Biochemist: A methionine on a beta strand, with a phenylalanine nearby, marks this site on a recombinase family protein from Bacilli. The binder is a nanobody, and both chains are numbered sequentially.

Target: MIIAYARVSSTDQNVERQIEALKKHGAEKIFVEKKSGVSAIHREEFNHALSFVREGDFFMVEAIDRLGRNYGEVIQTVHTLKEKQVGLMVTSVPLLSEPIGDPL

Starting nanobody: EVQLVESGGGVVQPGGSLRLSCAASGSNFSINTMAWYRQAPGKQRELVALIYPGGDTVSADSVKGRFTISRVNAKDTVYLQMNSLRPEDTALYYCYMHSPLLFSPYYYWGQGTLVTVSS

Co-folded model of the target and the binder:
């Protein structure tokens, strides 16, 4: 199962864009967290997403900086996902700009 | 080890049809974006059609209405149905796979299958 986590600003159009991009890449369940408020400080939806994923699932984010507020938190998240045997997907890597030209 | 093996290329008359297949192995196919690229002699490689894991597709303007990309995740296979073929469709067609997994290569290419459209 592909489970996504999105951390969004208060602008509604940007929220819709991020959710549609995640769905395009195969997200089946999306946990959404707004960047403001007390719940964002405690990362409540992020922790719910981490608790939800199981062995054989994939955890999807748009960019690495969604995994934590600093380098230490990002590393801790990566470690947690590896211990759970959950694949980490990052969707911000360009698709079309790299295939133009020579084979790898 | 990831492998992409194309098949279905050949020689066909203008107006004819071909179906290309690409069998993938060594990865979780269902999470990957799949595409077909082509390269004619003396030209740059160009995108023909792309299919996302969610099923959305993109096609080059030059093939819209004539070529259809599809995938069957249970078979780890992506297809290109090519109809109303023209001499300018003559090219080496490559299967392409984009893996979104962190800590692994993002881009994989097949060896290519030749399509020749001539009378």
């Amino acid at each position: 199962m592909i489970i996504a986590y999105a951390r969004v600003s208060s602008t509604d159009q940007n929220v819709e864009r991020q959710i549609e991009a995640l769905k395009k890449h195969g997200a089946e369940k999306i946990f959404v967290e707004k960047k403001s408020g007390v719940s964002a400080i405690h990362r409540e939806e992020f922790n719910h997403a981490l608790s939800f994923v199981r062995e054989g699932d994939f955890f999807m984010v748009e960019a690495i900086d969604r995994l934590g507020r600093n380098y230490g938190e990002v590393i801790q998240t990566v470690h947690t996902l590896k211990e759970k045997q959950v694949g980490l997907m990052v969707t911000s890597v360009p698709l079309l700009s790299e295939p133009i030209g020579d084979p790898l | 080890e990831v492998q992409l093996v194309e098949s279905g290329g050949g020689v066909v008359q203008p107006g004819g049809s071909l179906r290309l297949s690409c069998a993938a192995s060594g990865s979780n196919f269902s999470i990957n974006t799949m595409a077909w690229y082509r390269q004619a002699p003396g030209k740059q490689r160009e995108l023909v059609a792309l299919i996302y894991p969610g099923g959305d597709t993109v096609s080059a303007d030059s093939v819209k209405g004539r070529f259809t990309i599809s995938r069957v995740n249970a078979k780890d296979t992506v297809y290109l149905q090519m109809n109303s073929l023209r001499p300018e469709d003559t090219a080496l067609y490559y299967c392409y796979m984009h893996s979104p997994l962190l800590f692994s290569p993002y881009y994989y290419w097949g060896q290519g299958t030749l399509v020749t459209v001539s009378s």

How do they meet?

Structural biologist: Every structure and binding effect here is computed, not measured. The binder's CDR3 runs along that strand, hydrogen bonding backbone to backbone with target Leu88 and Val90. CDR1 covers target Ile2, Phe58 and Met89, while CDR2 meets the helix ending at target Lys24 and His25.

Biochemist: What happens if binder Thr33 goes to Ile and Pro53 to Ala?

Structural biologist: The mutant comes out ahead in the prediction and becomes the incumbent, the design to beat. Ile33 keeps threonine's contact with target Leu95, and Ala53 keeps proline's with target His25, though binder Arg45 and Tyr52 each lose a partner. Isoleucine may suit a leucine neighbor better, but neither substitution is tested alone.

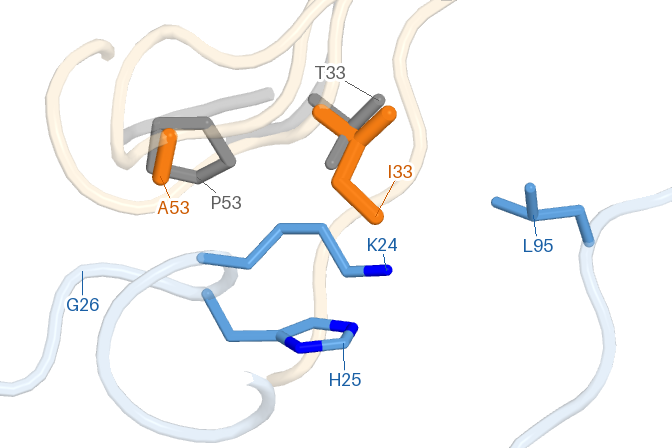
Pro53 to Ala and Thr33 to Ile near target His25 and Leu95, with old side chains gray, new ones orange and target residues blue. Throughout, dashed lines are the polar contacts of just the one model drawn; the text follows the consensus of the predictions, so the two can differ.

Biochemist: On that background, Asp56 to Val, His98 to Arg, Pro100 to Leu and Tyr106 to Pro?

Structural biologist: This also comes out ahead in the prediction, and all four carry forward. Leu100 keeps proline's backbone bond to target Val90 and its contact with Met89, and also reaches target His25 and Thr91, plausibly filling space better. Arg98 hydrogen bonds to the backbone of target Val93, which histidine only leaned against, and stays on Leu95. Val56 replaces aspartate against target Lys24, while Pro106 gives up tyrosine's contact with Val93. The pose shifts and binder Tyr107 loses a hydrogen bond, so credit is hard to assign.

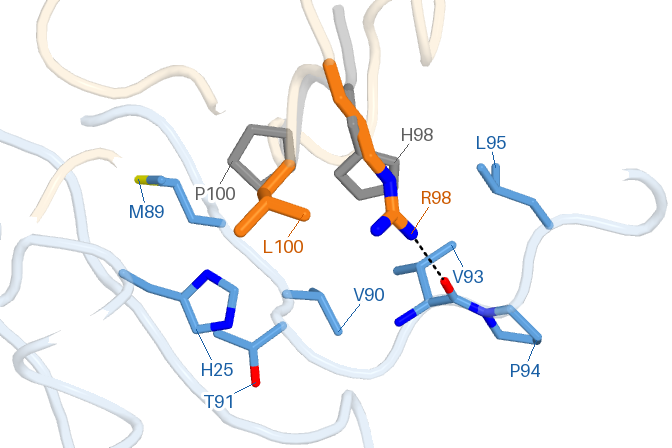
Pro100 to Leu and His98 to Arg beside target His25, Met89, Thr91, Val93 and Leu95.

Biochemist: Ala53 to Pro, Tyr96 to Trp, Leu100 to Val and Pro106 to Ala?

Structural biologist: They come out far behind the incumbent in the prediction. Val100 keeps the backbone bond and target Met89 but loses His25 and Thr91, suggesting it is too short. Trp96 moves from target Pro99 to Glu98, Pro53 settles against target His25, and Ala106 has no lasting partner.

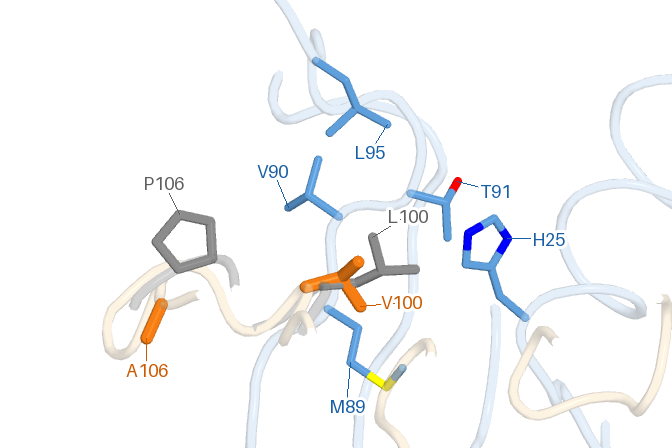
Leu100 to Val and Pro106 to Ala with target His25, Met89, Thr91 and Leu95.

Biochemist: What about Ala53 to Ser with Ser104 to Glu?

Structural biologist: In the prediction, that pair comes out behind. Ser53 hydrogen bonds to the backbone of target His25 and Gly26, which alanine only grazed, and position 104 stays clear of the target. The contacts don't explain the decline.

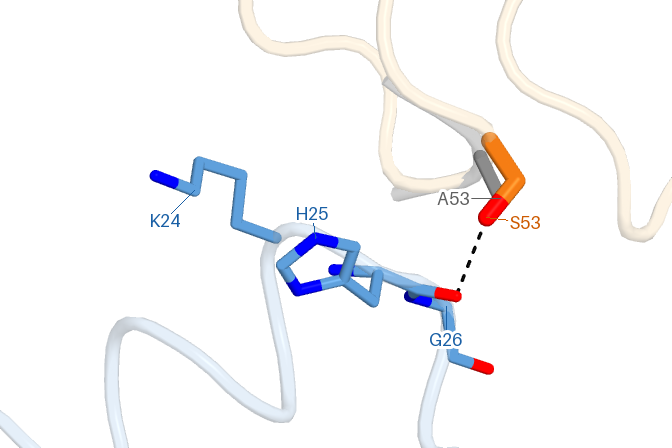
Ala53 to Ser beside target Lys24, His25 and Gly26.

Biochemist: Tyr52 to Trp and Leu101 to Tyr?

Structural biologist: Far behind in the prediction, with no reliable placement on the target. In the incumbent, Tyr52 lies against target Lys24 and His25, and Leu101 against target Phe58 and Gly87. Either larger ring might crowd its site.

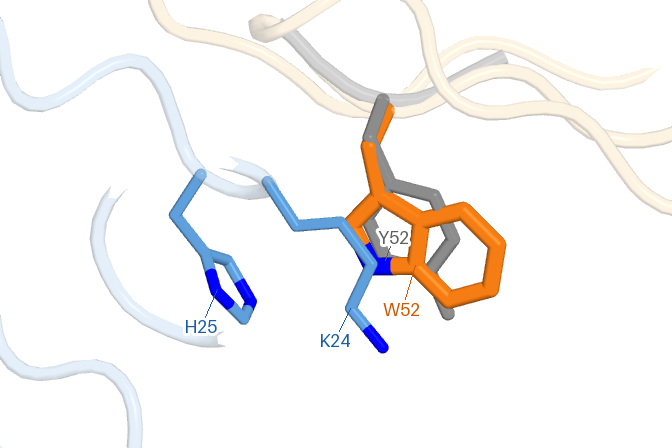
Tyr52 to Trp near target Lys24 and His25.

Biochemist: Suppose Arg98 goes to His and Leu102 to Thr.

Structural biologist: The mutant comes out far behind in the prediction, and its position is uncertain. Histidine at 98 docks in the starting design, so suspicion leans toward Thr102. Leu102 sits against target Ile64 and Leu88, a greasy patch that a short, polar side chain would probably cover poorly.

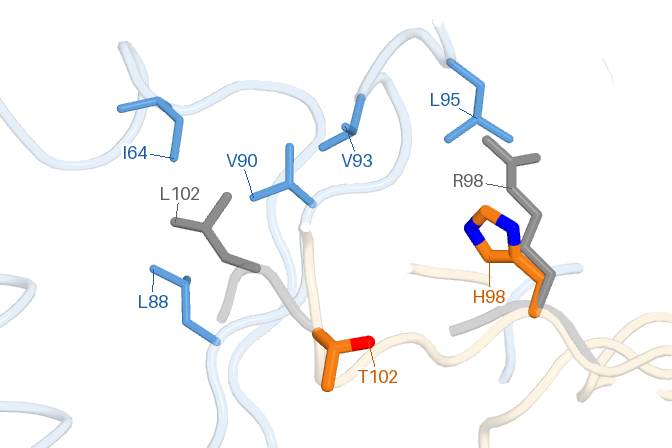
Arg98 to His and Leu102 to Thr, overlaid on the incumbent's pose, with target Ile64, Leu88, Val93 and Leu95.

Biochemist: Tyr52 to Arg, Gly54 to Ala, Leu100 to Glu and Leu102 to Phe?

Structural biologist: That set lands far behind in the prediction, without a trustworthy docked structure. Glu100 would put a charge beside target Met89, and Arg52 a positive group near target Lys24. Either could hurt, as could extra bulk at 54 or 102, where the incumbent's backbone bonds to the target.

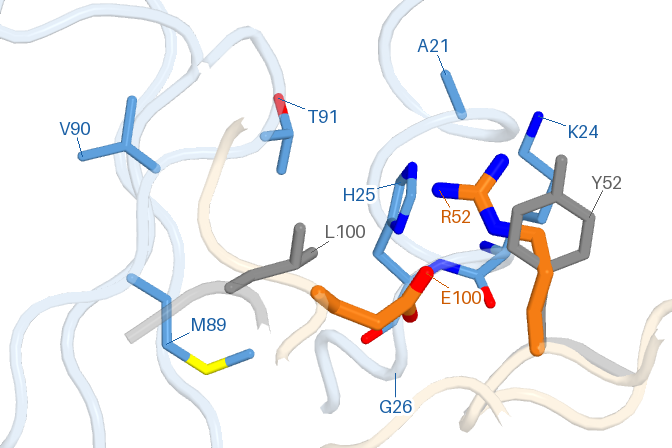
Leu100 to Glu and Tyr52 to Arg, overlaid on the incumbent's pose, with target Lys24, His25, Met89 and Thr91.

Biochemist: How do Tyr96 to Arg and Phe103 to Glu fare?

Structural biologist: They come out behind in the prediction. Arg96 loses tyrosine's contact with target Pro99. Glu103 trades phenylalanine's contact with target Val78 for a salt bridge to target Lys82, and binder Tyr107 gains a hydrogen bond to target Glu98. The polar gains apparently don't repay the lost packing.

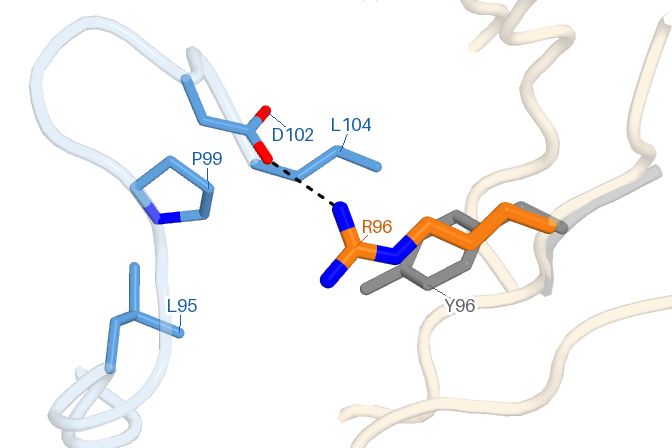
Tyr96 to Arg with target Leu95, Pro99, Asp102 and Leu104.

Biochemist: Tyr52 to Pro, Val56 to Leu, Arg98 to Lys and Leu101 to Phe?

Structural biologist: The prediction puts this far behind and finds no convincing arrangement. Proline removes the ring lying against target Lys24 and His25, and lysine lacks the guanidinium group that may serve the bond to target Val93. No single cause can be separated.

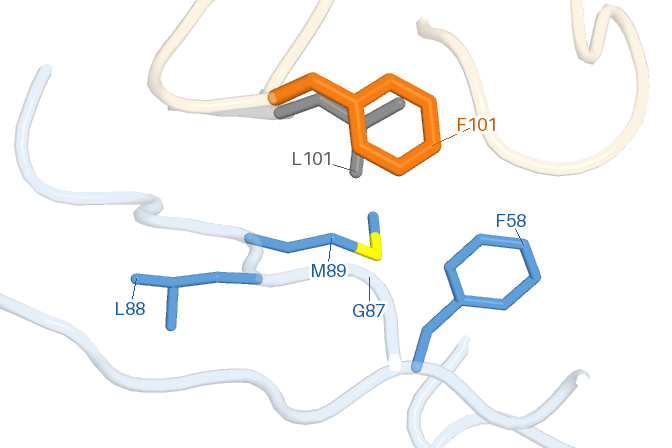
Leu101 to Phe near target Phe58, Gly87, Leu88 and Met89.

Biochemist: Take Val56 to Gly, Arg98 to His, Ser104 to Gln and Pro106 to Tyr.

Structural biologist: Together they come out far behind in the prediction. Gly56 lets go of target Lys24, and His98 keeps target Leu95 but loses the bond to Val93. Tyr106 regains target Val93, seemingly too little compensation, while Gln104 finds no partner.

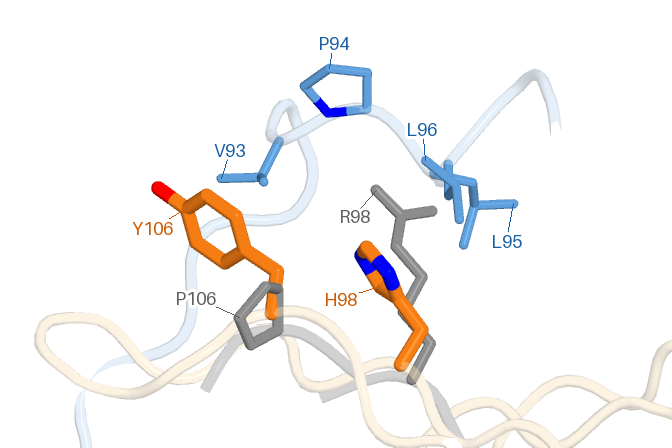
Arg98 to His and Pro106 to Tyr beside target Val93, Pro94, Leu95 and Leu96.

Biochemist: Tyr52 to Asn with Leu101 to Ile?

Structural biologist: Far behind in the prediction, and the docking is unresolved. Asparagine offers target Lys24 and His25 less surface than tyrosine. Isoleucine is as greasy as leucine but branches nearer the backbone, which might spoil the fit against target Phe58.

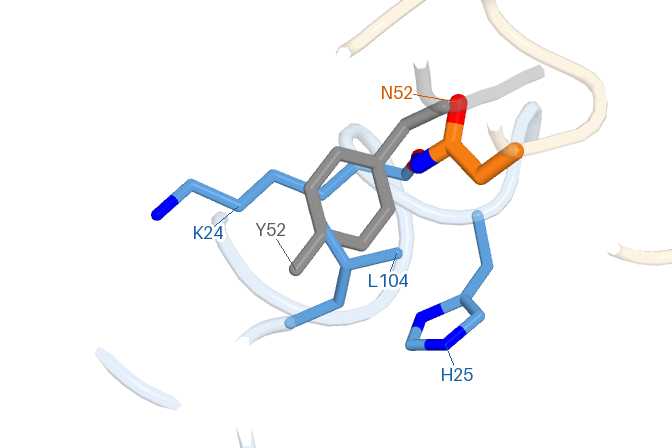
Tyr52 to Asn near target Lys24, His25 and Leu104.

Biochemist: And Tyr52 to Gly with Val56 to Ala?

Structural biologist: This one comes out behind in the prediction. Gly52 loses target His25 and only brushes Lys24, which Ala56 still contacts. Binder Asn28 leaves target Phe58, while new contacts form around target Pro103 and Leu104. The tyrosine seems useful, yet a complex is still modelled without it.

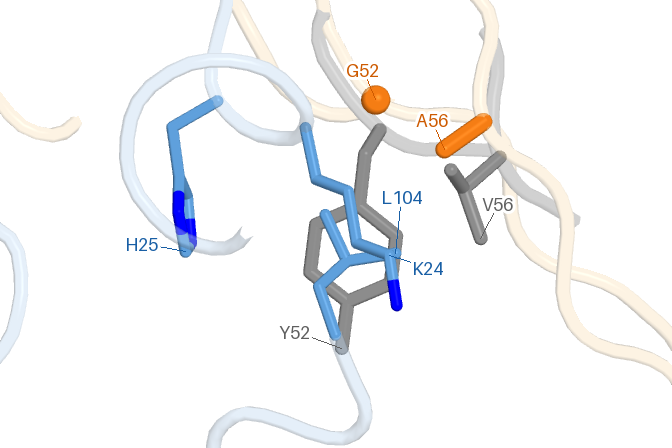
Tyr52 to Gly and Val56 to Ala with target Lys24, His25 and Leu104.

Biochemist: Ala53 to Ser, Val56 to Ser, Arg98 to Gln and Leu100 to Pro?

Structural biologist: The mutant comes out far behind in the prediction, in a shifted pose. Ser53 bonds to the target's His25 backbone and Gln98 keeps the bond to Val93. However, Gln98 loses target Leu95, Ser56 hardly reaches target Lys24, and Pro100, like valine, misses target His25 and Thr91. Hydrogen bonds alone appear insufficient.

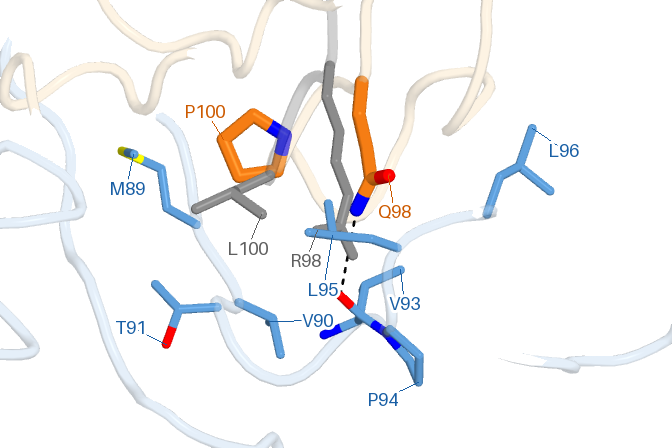
Leu100 to Pro and Arg98 to Gln with target Met89, Thr91, Val93 and Leu95.

Biochemist: What of Arg98 to Ile and Leu101 to Pro?

Structural biologist: In the prediction they fall far behind, with no dependable binding geometry. Isoleucine's side chain cannot hydrogen bond to target Val93. Proline could distort the stretch between binder Leu100 and Leu102, whose backbones pair with the target strand.

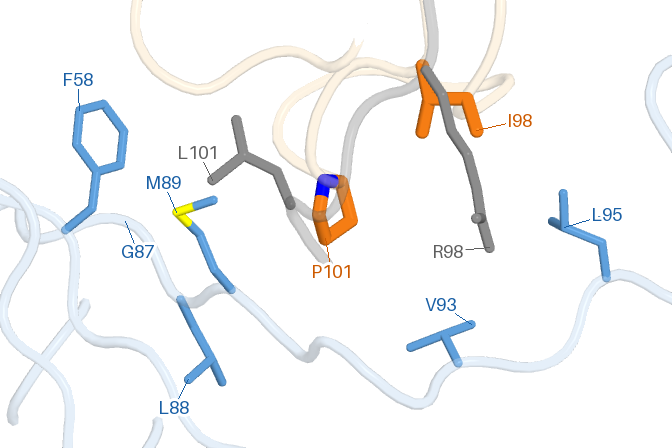
Leu101 to Pro and Arg98 to Ile, overlaid on the incumbent's pose, with target Phe58, Gly87, Val93 and Leu95.

Biochemist: Tyr52 to Arg, Tyr96 to Phe, Arg98 to Gly and Leu101 to His?

Structural biologist: That combination comes out far behind in the prediction and cannot be placed with confidence. Glycine removes the side chain that meets target Val93 and Leu95, and histidine brings polarity to target Phe58. The other substitutions may contribute too.

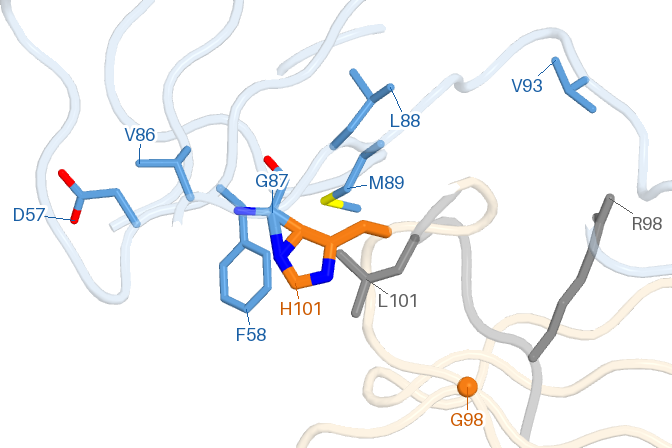
Leu101 to His and Arg98 to Gly near target Phe58, Gly87, Met89 and Val93.

Biochemist: Gly54 to Ser, Tyr96 to Phe, Leu101 to Phe and Phe103 to Leu?

Structural biologist: These come out far behind in the prediction. Ser54 adds a hydrogen bond to target Lys24, and Phe101 adds target Met89 to leucine's contacts. But Phe96 loses target Pro99, Leu103 loses target Val78, and binder Leu100 slips off target Thr91. The losses probably outweigh the gains.

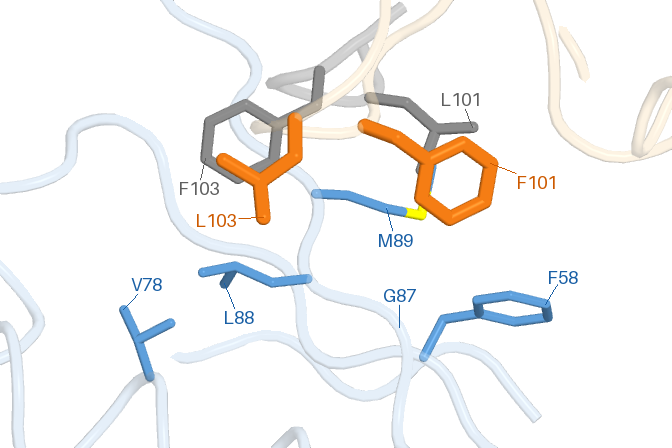
Leu101 to Phe and Phe103 to Leu with target Phe58, Val78, Gly87 and Met89.

Biochemist: Tyr52 to Ser and Leu101 to Lys?

Structural biologist: The pair ends up far behind in the prediction. Ser52 swaps ring packing for a bond to the target's Lys24 backbone, and Lys101 keeps target Phe58 but loses Gly87. Despite new contacts elsewhere, including a salt bridge, binder Leu100, Leu102 and Phe103 lose target Met89, Ile64 and Val78, respectively. A charge may unsettle this whole hydrophobic stretch.

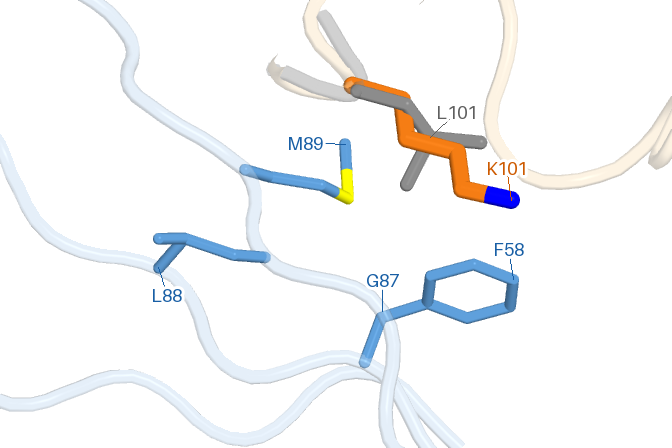
Leu101 to Lys beside target Phe58, Gly87, Leu88 and Met89.

Biochemist: Ile33 to Thr, Ala53 to Pro, Arg98 to His and Pro106 to Tyr?

Structural biologist: It comes out behind in the prediction. Thr33 skims target Leu95, Pro53 rests on His25, and Tyr106 on Val93. His98 contacts target Val93 and Leu95 and bonds to the backbone of Pro94 and Leu95. These ample contacts don't explain the result, but restoring those starting residues shows that Val56 and Leu100 alone don't match the incumbent.

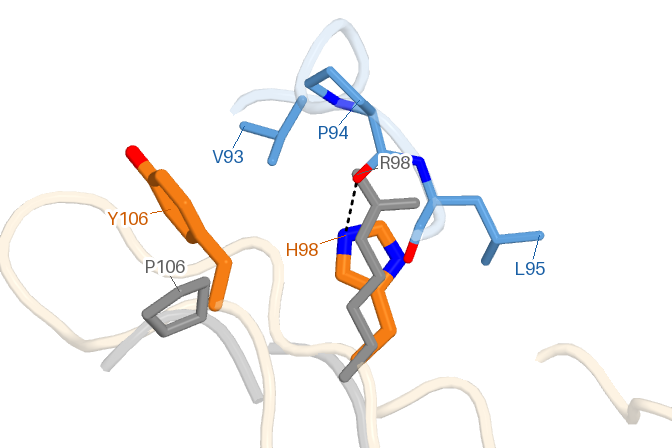
Arg98 to His and Pro106 to Tyr with target Val93, Pro94 and Leu95.

Biochemist: Which design is best overall?

Structural biologist: The one carrying Ile33, Ala53, Val56, Arg98, Leu100 and Pro106. It comes out far ahead of the start in the prediction, with a moderately confident interface.

Final nanobody: EVQLVESGGGVVQPGGSLRLSCAASGSNFSINIMAWYRQAPGKQRELVALIYAGGVTVSADSVKGRFTISRVNAKDTVYLQMNSLRPEDTALYYCYMRSLLLFSPPYYWGQGTLVTVSS

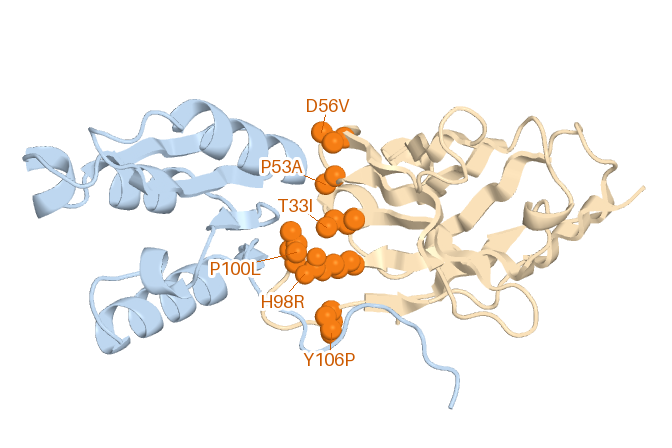
The final complex, with the target pale blue, the binder pale orange and side chains that differ from the start as orange spheres.

Biochemist: So what does this target want?

Structural biologist: The predictions favor a hydrophobic CDR3 stretch paired with the target's Leu88 to Val90 backbone. Binder Leu100 is long enough to span target His25, Met89 and Thr91, Leu101 fits against Phe58 and Gly87, Leu102 covers Ile64 and Leu88, and Phe103 reaches Val78. Around that core, they favor Arg98 bonding to target Val93, Tyr96 against target Pro99, and Tyr52, Gly54 and Val56 around target Lys24. Binder Asn28 and Ile31, never varied, help cover target Phe58.

They disfavor shortening position 100, putting charges in the hydrophobic stretch, and trading packing for polar contacts. Every mutant replacing Leu101 falls far behind. Since substitutions always come in groups, these predicted preferences are firmer for the pattern than for any single residue.